Engineer: The target is an NTR domain-containing protein from Microcoleaceae, possibly just one domain of it: MPPTRPAYACSCVRQSVPNQALADATVVFSGQVTNIGQVKGRLNITFRVDEQWKGDSAQSLVIQTAATTAMCGYPFEVGQTYLVYANRRQGRLQTNQCSRTTLLSQAAEDLSVLSKDIPCKGWKAES

The starting design is a 75-residue minibinder: DRIEKIMKEFLELAEDFDYEYMNPGSFAVGFFKEYGVDLKLAYEQLKKMESPYFKYKEYFLSEFEKAIKEYYKNQ

Backbone model:
Amino acid sequence: MPPTRPAYACSCVRQSVPNQALADATVVFSGQVTNIGQVKGRLNITFRVDEQWKGDSAQSLVIQTAATTAMCGYPFEVGQTYLVYANRRQGRLQTNQCSRTTLLSQAAEDLSVLSKDIPCKGWKAES
Amino acid sequence: DRIEKIMKEFLELAEDFDYEYMNPGSFAVGFFKEYGVDLKLAYEQLKKMESPYFKYKEYFLSEFEKAIKEYYKNQ
């Protein structure tokens, strides 16, 4: 079967390696999507946080992304687990397809770097 | 009326645009194609609009113009 031709592709002006993405992000975590809500042209993606490498401790986070992939929105699915890099803009945590956000199962490179590059204890070490 | 409403919605989305990683041209093409607005019309409407949420308007329009040309080149 021939591949479906995309209507138009999300275009990025920059790529980052895991250390750079970690440095740039406000929060970095892995978590399962529990809800997707839509507000106009944005989606509010609710995560149950499984592990966190950067940002304040949280059991749940809401991350915004654009509503369509044509606008570089990340196509999250309820029930799937992702590694998320998010930046706070205008009071909202957001991610997009130009970030290193991806399915956790596809994040081996990042997880290798994140496990080595957390030089001090986070809140998890206190449990 | 419909076009003006769509243009206002675009500007609301542009408020927190990720200038660090994302190309504004592809974003605009993606938005207006999804909303069914002629790209050249959208471009001309954006040129006329003033908004505090449209911080890097000249850059945005330059990239949008390039993306429109690339879109029609590949038709």

What does the site look like?

Analyst: The structures and binding outcomes here are computational estimates, and none has been measured. The binder's first helix lies against target strands bearing R42, R89 and R92. The binder loop that follows runs along target S11 to S16, and its second helix meets target Y8 and M71.

Engineer: Could E12D strengthen binding?

Analyst: Yes, it is predicted to, and this variant becomes the current lead. In the binder's first helix, E12 forms a salt bridge with target K40. The shorter aspartate pairs with target R42 instead, keeping the backbone hydrogen bond to that residue, while binder E9 gains a hydrogen bond to the backbone of target G41. The shorter reach seems to suit R42.

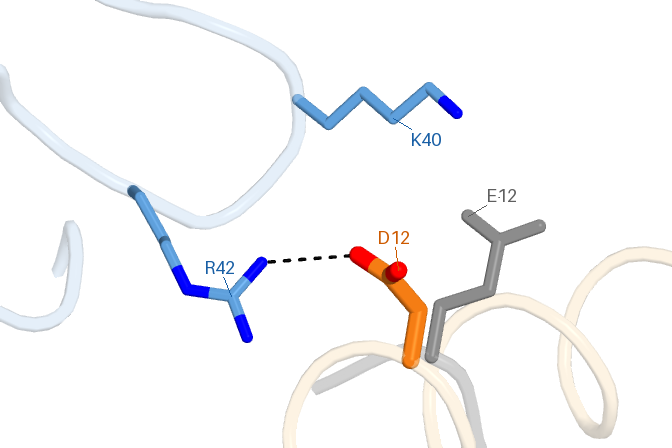
E12D near target K40 and R42, with the old side chain gray, the new one orange and target residues blue. Throughout, dashed lines are the polar contacts of just the one model drawn; the description keeps to bonds found in a majority of the models.

Engineer: Is binding impaired by S26Q, F27Q and Y35K?

Analyst: Yes, severely, in the prediction. All three sit in the binder's second helix. Q26 loses the serine's hydrogen bond to the backbone of target S11, Q27 lies against target C72 instead of M71, and position 35 has no lasting contact either way. Losing both a hydrogen bond and an aromatic contact may be costly, but the edits can't be separated here.

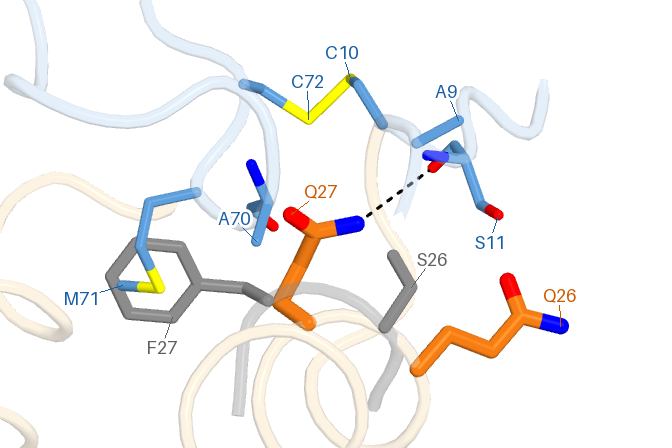
S26Q and F27Q with target S11, M71 and C72.

Engineer: What's the verdict on E15K, N23D and K57R?

Analyst: Detrimental, as modelled. In the binder's loop, D23 keeps the asparagine's contacts and adds a hydrogen bond to target S11. In the first helix, however, K15 gives up the salt bridge to target R92, while R57 stays off the interface. Reversing a charge beside arginine is the likeliest cause.

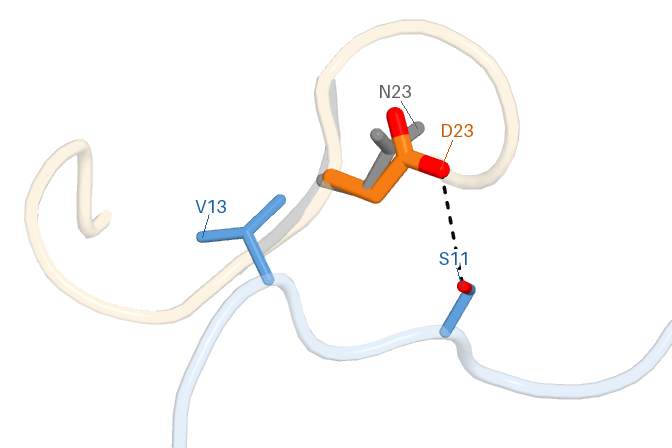
N23D beside target S11 and V13.

Engineer: Does the variant with L13F, D18A and F31M bind less well than the current lead?

Analyst: Yes, far less well by prediction, with no reliable bound arrangement. In the lead, binder L13 rests on target G41 and R42, and binder F31 on target M71. Binder D18 pairs with target R89 and hydrogen-bonds to target N96. Alanine can make neither polar interaction, though its share of the damage is unknown.

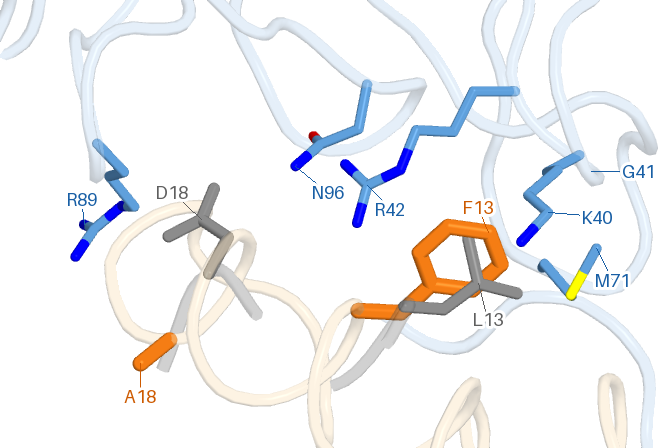
L13F and D18A with target G41, R42, R89 and N96.

Engineer: Does the variant combining E15K, S26Q and F27Q lose affinity?

Analyst: Yes, a large loss is expected. Binder Q27 still touches target M71, but position 15 loses its salt bridge to target R92 and position 26 its hydrogen bond to target S11. Those losses could add to the cost of removing the aromatic ring.

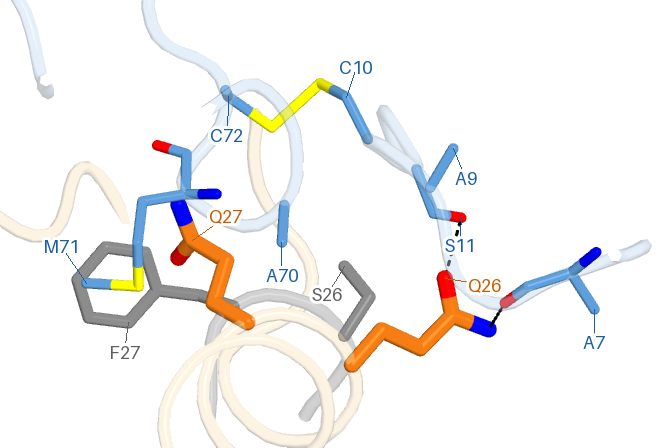
S26Q and F27Q near target S11, A70, M71 and C72.

Engineer: Could F27Q alone improve binding?

Analyst: No, it is predicted to reduce binding sharply. The glutamine touches target M71 and C72 but gains no hydrogen bond, a poor exchange, presumably, for a ring that suits methionine's nonpolar surface. Binder D18 also loses its hydrogen bond to target N96. This edit could account for much of the decline in the earlier variants containing it.

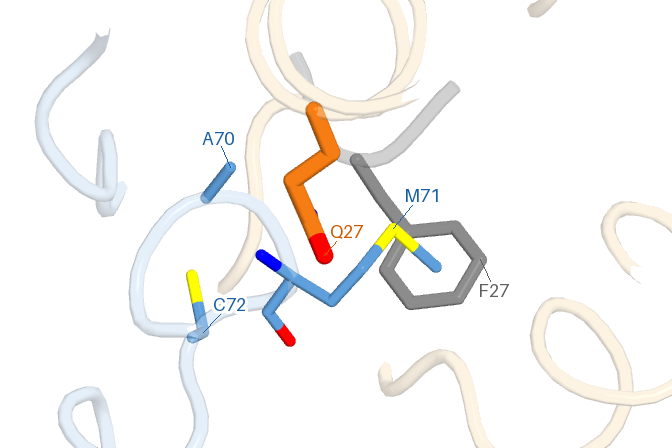
F27Q with target A70, M71 and C72.

Engineer: Does K5E impair binding?

Analyst: No, predicted binding is about the same, and the current lead stays. Neither side chain at this first-helix position keeps contact with the target, which probably explains why the charge reversal is tolerated.

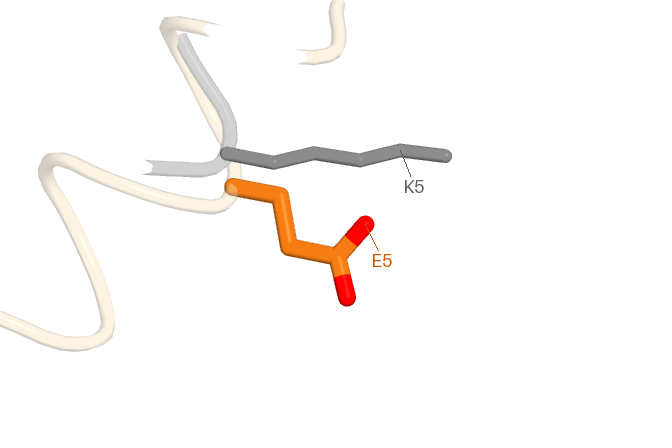
K5E, with no target residue close enough to be drawn.

Engineer: And the verdict on E15D, N23K and F31L?

Analyst: Strongly detrimental in the prediction, which finds no convincing complex. In the lead, binder N23 nestles against target S11 and V13, with a backbone hydrogen bond to S11. A long, positive lysine may fit badly there, but the edits also shorten the acid facing target R92 and remove a ring from target M71.

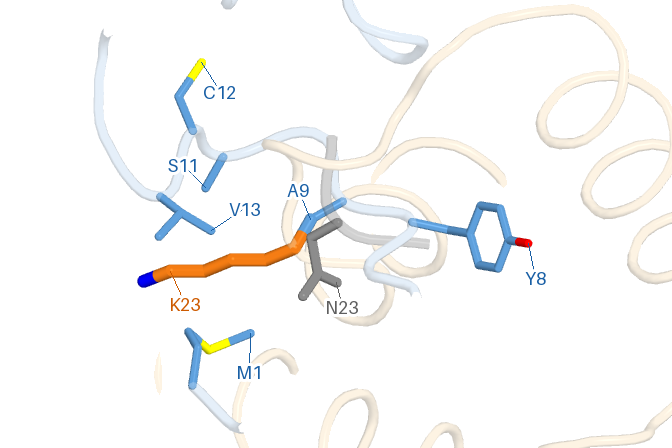
N23K beside target Y8, S11 and V13.

Engineer: With L13A, E20K and F31L, does the variant bind less well?

Analyst: Yes, it is predicted to bind far less well, and its placement is uncertain. E20, in the binder's loop, forms a salt bridge with target R14, which lysine would probably repel. The other edits shrink nonpolar side chains that meet target R42 and M71. Any of these could contribute.

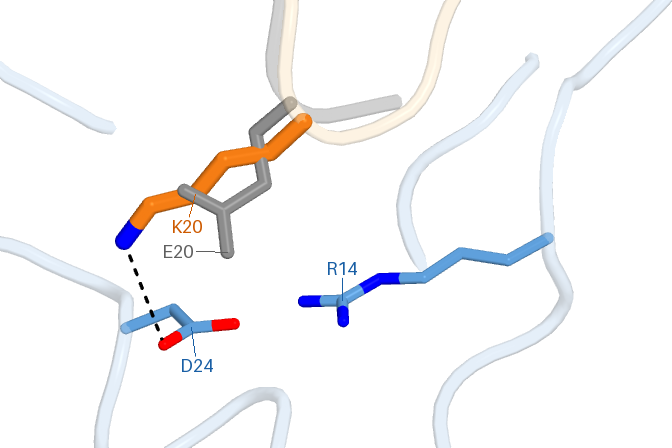
E20K with target R14 and D24.

Engineer: Is affinity lost with E15V, D16E and K55Q?

Analyst: Yes, computed affinity falls. Binder E16 keeps the aspartate's salt bridges to target R42 and R92, but no longer rests on target R89. V15 cannot pair with R92, binder D12 loses its bridge to R42, and position 55 remains off the interface. Thinning this charged network plausibly explains the decline.

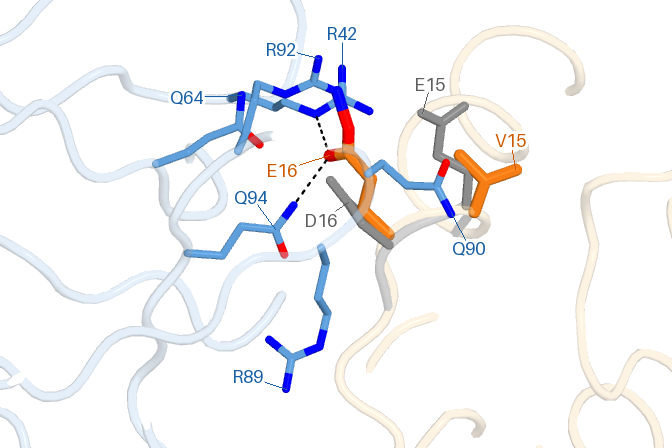
D16E and E15V among target R42, R89, Q90, R92 and Q94.

Engineer: Could E4K boost binding?

Analyst: No, binding is expected to stay level, so the edit isn't kept. This first-helix position has no persistent target contact before or after. Binder E9 loses its hydrogen bond to target G41, suggesting that bond matters little.

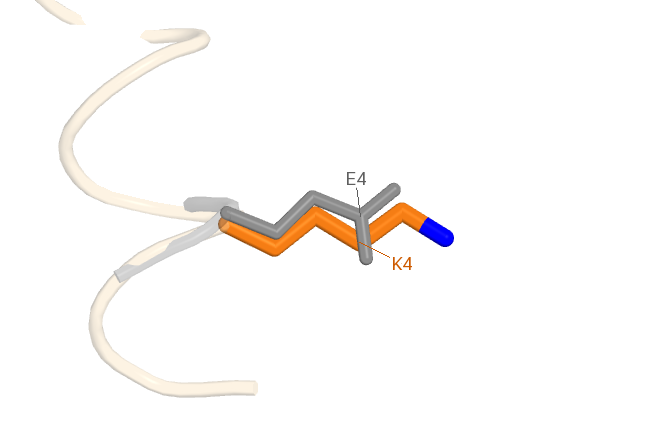
E4K, with no target residue near enough to show.

Engineer: Is binding impaired by D16K?

Analyst: Yes, the predicted impairment is severe, leaving no dependable binding pose. Binder D16 bridges target R42 and R92, lies against target R89 and hydrogen-bonds to target Q94. Lysine brings positive charge into that arginine cluster, so repulsion probably replaces attraction. Here a single edit is responsible.

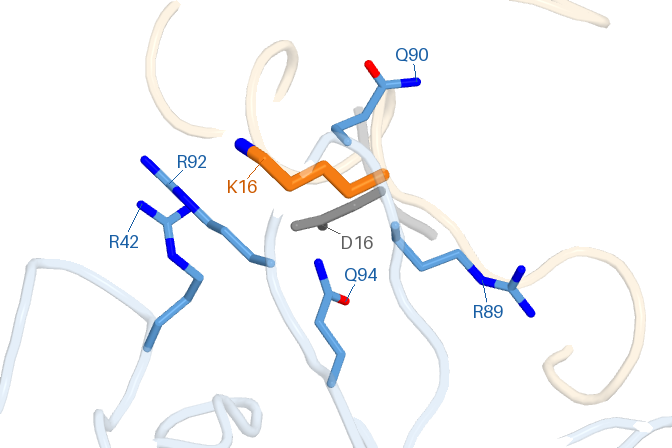
D16K among target R42, R89, R92 and Q94.

Engineer: What's the verdict on F17Y, Y21I and F27Y?

Analyst: Highly detrimental, as computed, with no trustworthy complex. In the lead's loop, Y21 lies along target R14, S16 and C98 and hydrogen-bonds to target D24. Isoleucine lacks both its ring and its hydroxyl. The other edits add hydroxyls to rings near target R89 and M71, so Y21I is only a suspect.

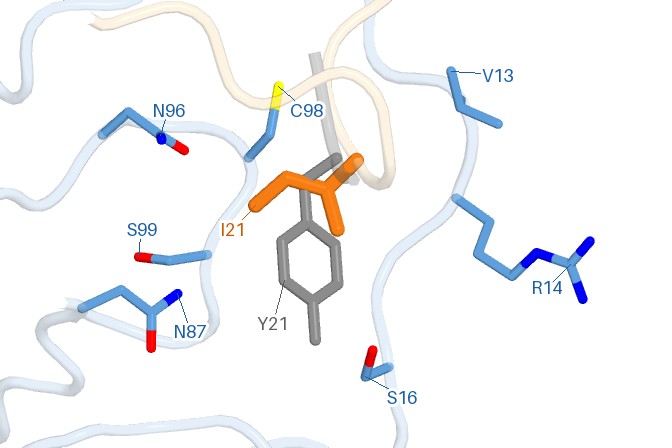
Y21I with target V13, R14, S16 and C98.

Engineer: Does the L13F, F31S and Q75R variant bind less well than the current lead?

Analyst: Yes, much less well in the prediction. Binder F13 keeps target R42, leaves G41 and reaches A66 and M71. Binder S31 still touches target M71 but offers little nonpolar surface, and the terminal R75 makes no lasting contact. The ring at 13 may crowd the site, or the ring at 31 may be missed.

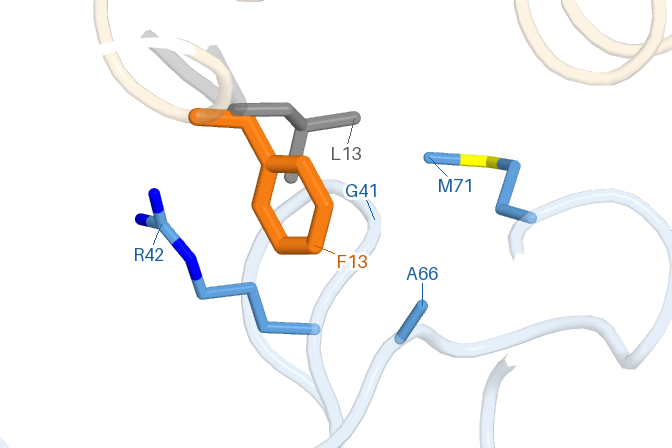
L13F near target G41, R42, A66 and M71.

Engineer: Does the variant with N23D, F27Q and Y35K lose affinity?

Analyst: No, it gains predicted affinity and becomes the current lead. Binder D23 adds a hydrogen bond to target S11, and Q27 now bonds to that serine's backbone while touching target M71 and C72. Binder F10 and F17 also settle against M71, and K35 stays off the interface.

Since F27Q alone is unfavorable in the predictions, context matters. D23 may help position the glutamine so that its polar end has a partner, although a contribution from Y35K can't be excluded.

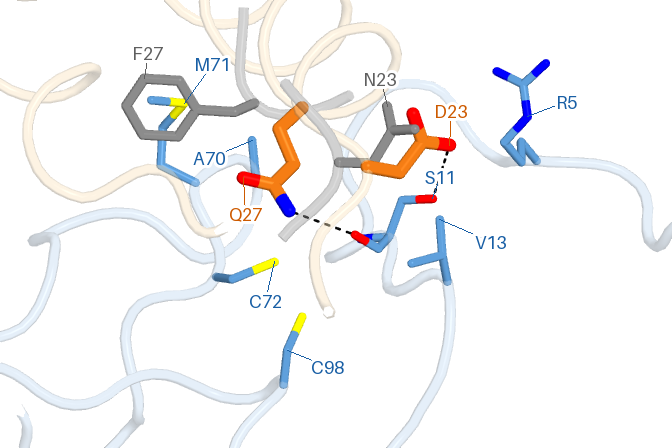
N23D and F27Q with target S11, V13, M71 and C72.

Engineer: Could E15K, Y19V and K33L strengthen binding?

Analyst: No, they are predicted to weaken it greatly. Binder K15 again forfeits the salt bridge to target R92, and L33, in the second helix, only grazes target Y8, where lysine rested. Loop position 19 just brushes target V13 either way. Binder D23 also loses its added hydrogen bond to target S11, so the damage seems spread across the site.

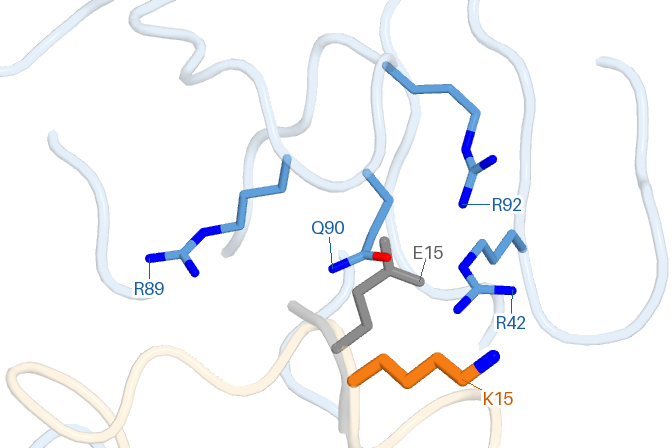
E15K near target R42, R89, Q90 and R92.

Engineer: Is binding impaired by E20Y, V29M and G30V?

Analyst: Yes, heavily, according to the prediction. Binder Y20 still lies on target R14 but cannot form the salt bridge. In the second helix, M29 has no steady contact, while V30 presses on target Y8, A70 and M71, and binder F10 and L13 lose M71. The lost charge, crowding where glycine left room, or both may outweigh the new contacts.

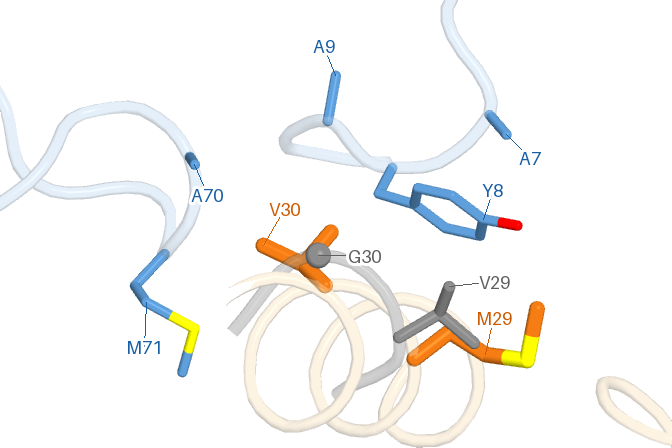
G30V and V29M near target Y8, A70 and M71.

Engineer: Your verdict on F17V?

Analyst: Detrimental, as predicted. In the binder's loop, F17 lies against target M71, which the smaller valine hardly reaches. Binder D23 and Q27 also lose the hydrogen bonds they had gained to target S11, so the ring may help hold that region in place.

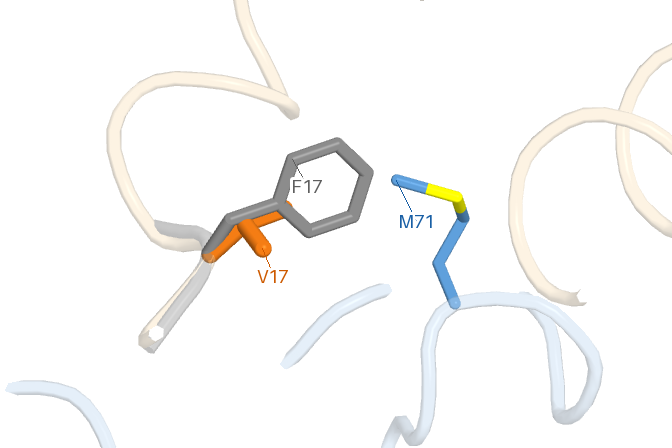
F17V beside target M71.

Engineer: Which design comes out best overall?

Analyst: The one carrying E12D, N23D, F27Q and Y35K. It is predicted to bind far better than the start, with a confidently modelled interface: DRIEKIMKEFLDLAEDFDYEYMDPGSQAVGFFKEKGVDLKLAYEQLKKMESPYFKYKEYFLSEFEKAIKEYYKNQ

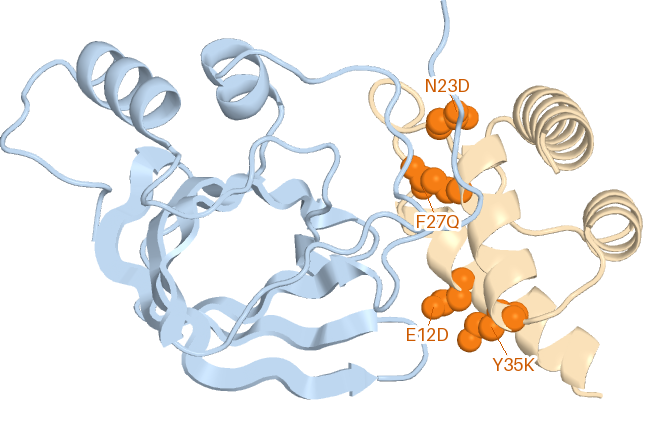
The whole final complex, with the target pale blue, the binder pale orange and side chains that differ from the start as orange spheres.

Engineer: So what does this target want from a binder?

Analyst: The predictions favor acids facing its arginines: binder D12 and D16 at target R42, E15 and D16 at R92, D18 at R89, and E20 at R14. Single edits support D12 and D16, while the others rest on combined edits and contacts.

They also favor nonpolar side chains around target M71, from binder F10, L13, F31 and especially F17. Along the binder's loop, Y21 and D23 make backbone hydrogen bonds to target V13 and S11, while M22 rests on target C72 and C98. Glutamine at binder 27 is favored only alongside D23 and K35, where it bonds to target S11.

The predictions argue against positive charge facing the arginines, smaller side chains against M71 without a compensating bond and, less certainly, added bulk at binder positions 13, 26 and 30. Charge reversals away from the interface, at binder positions 4 and 5, make little predicted difference.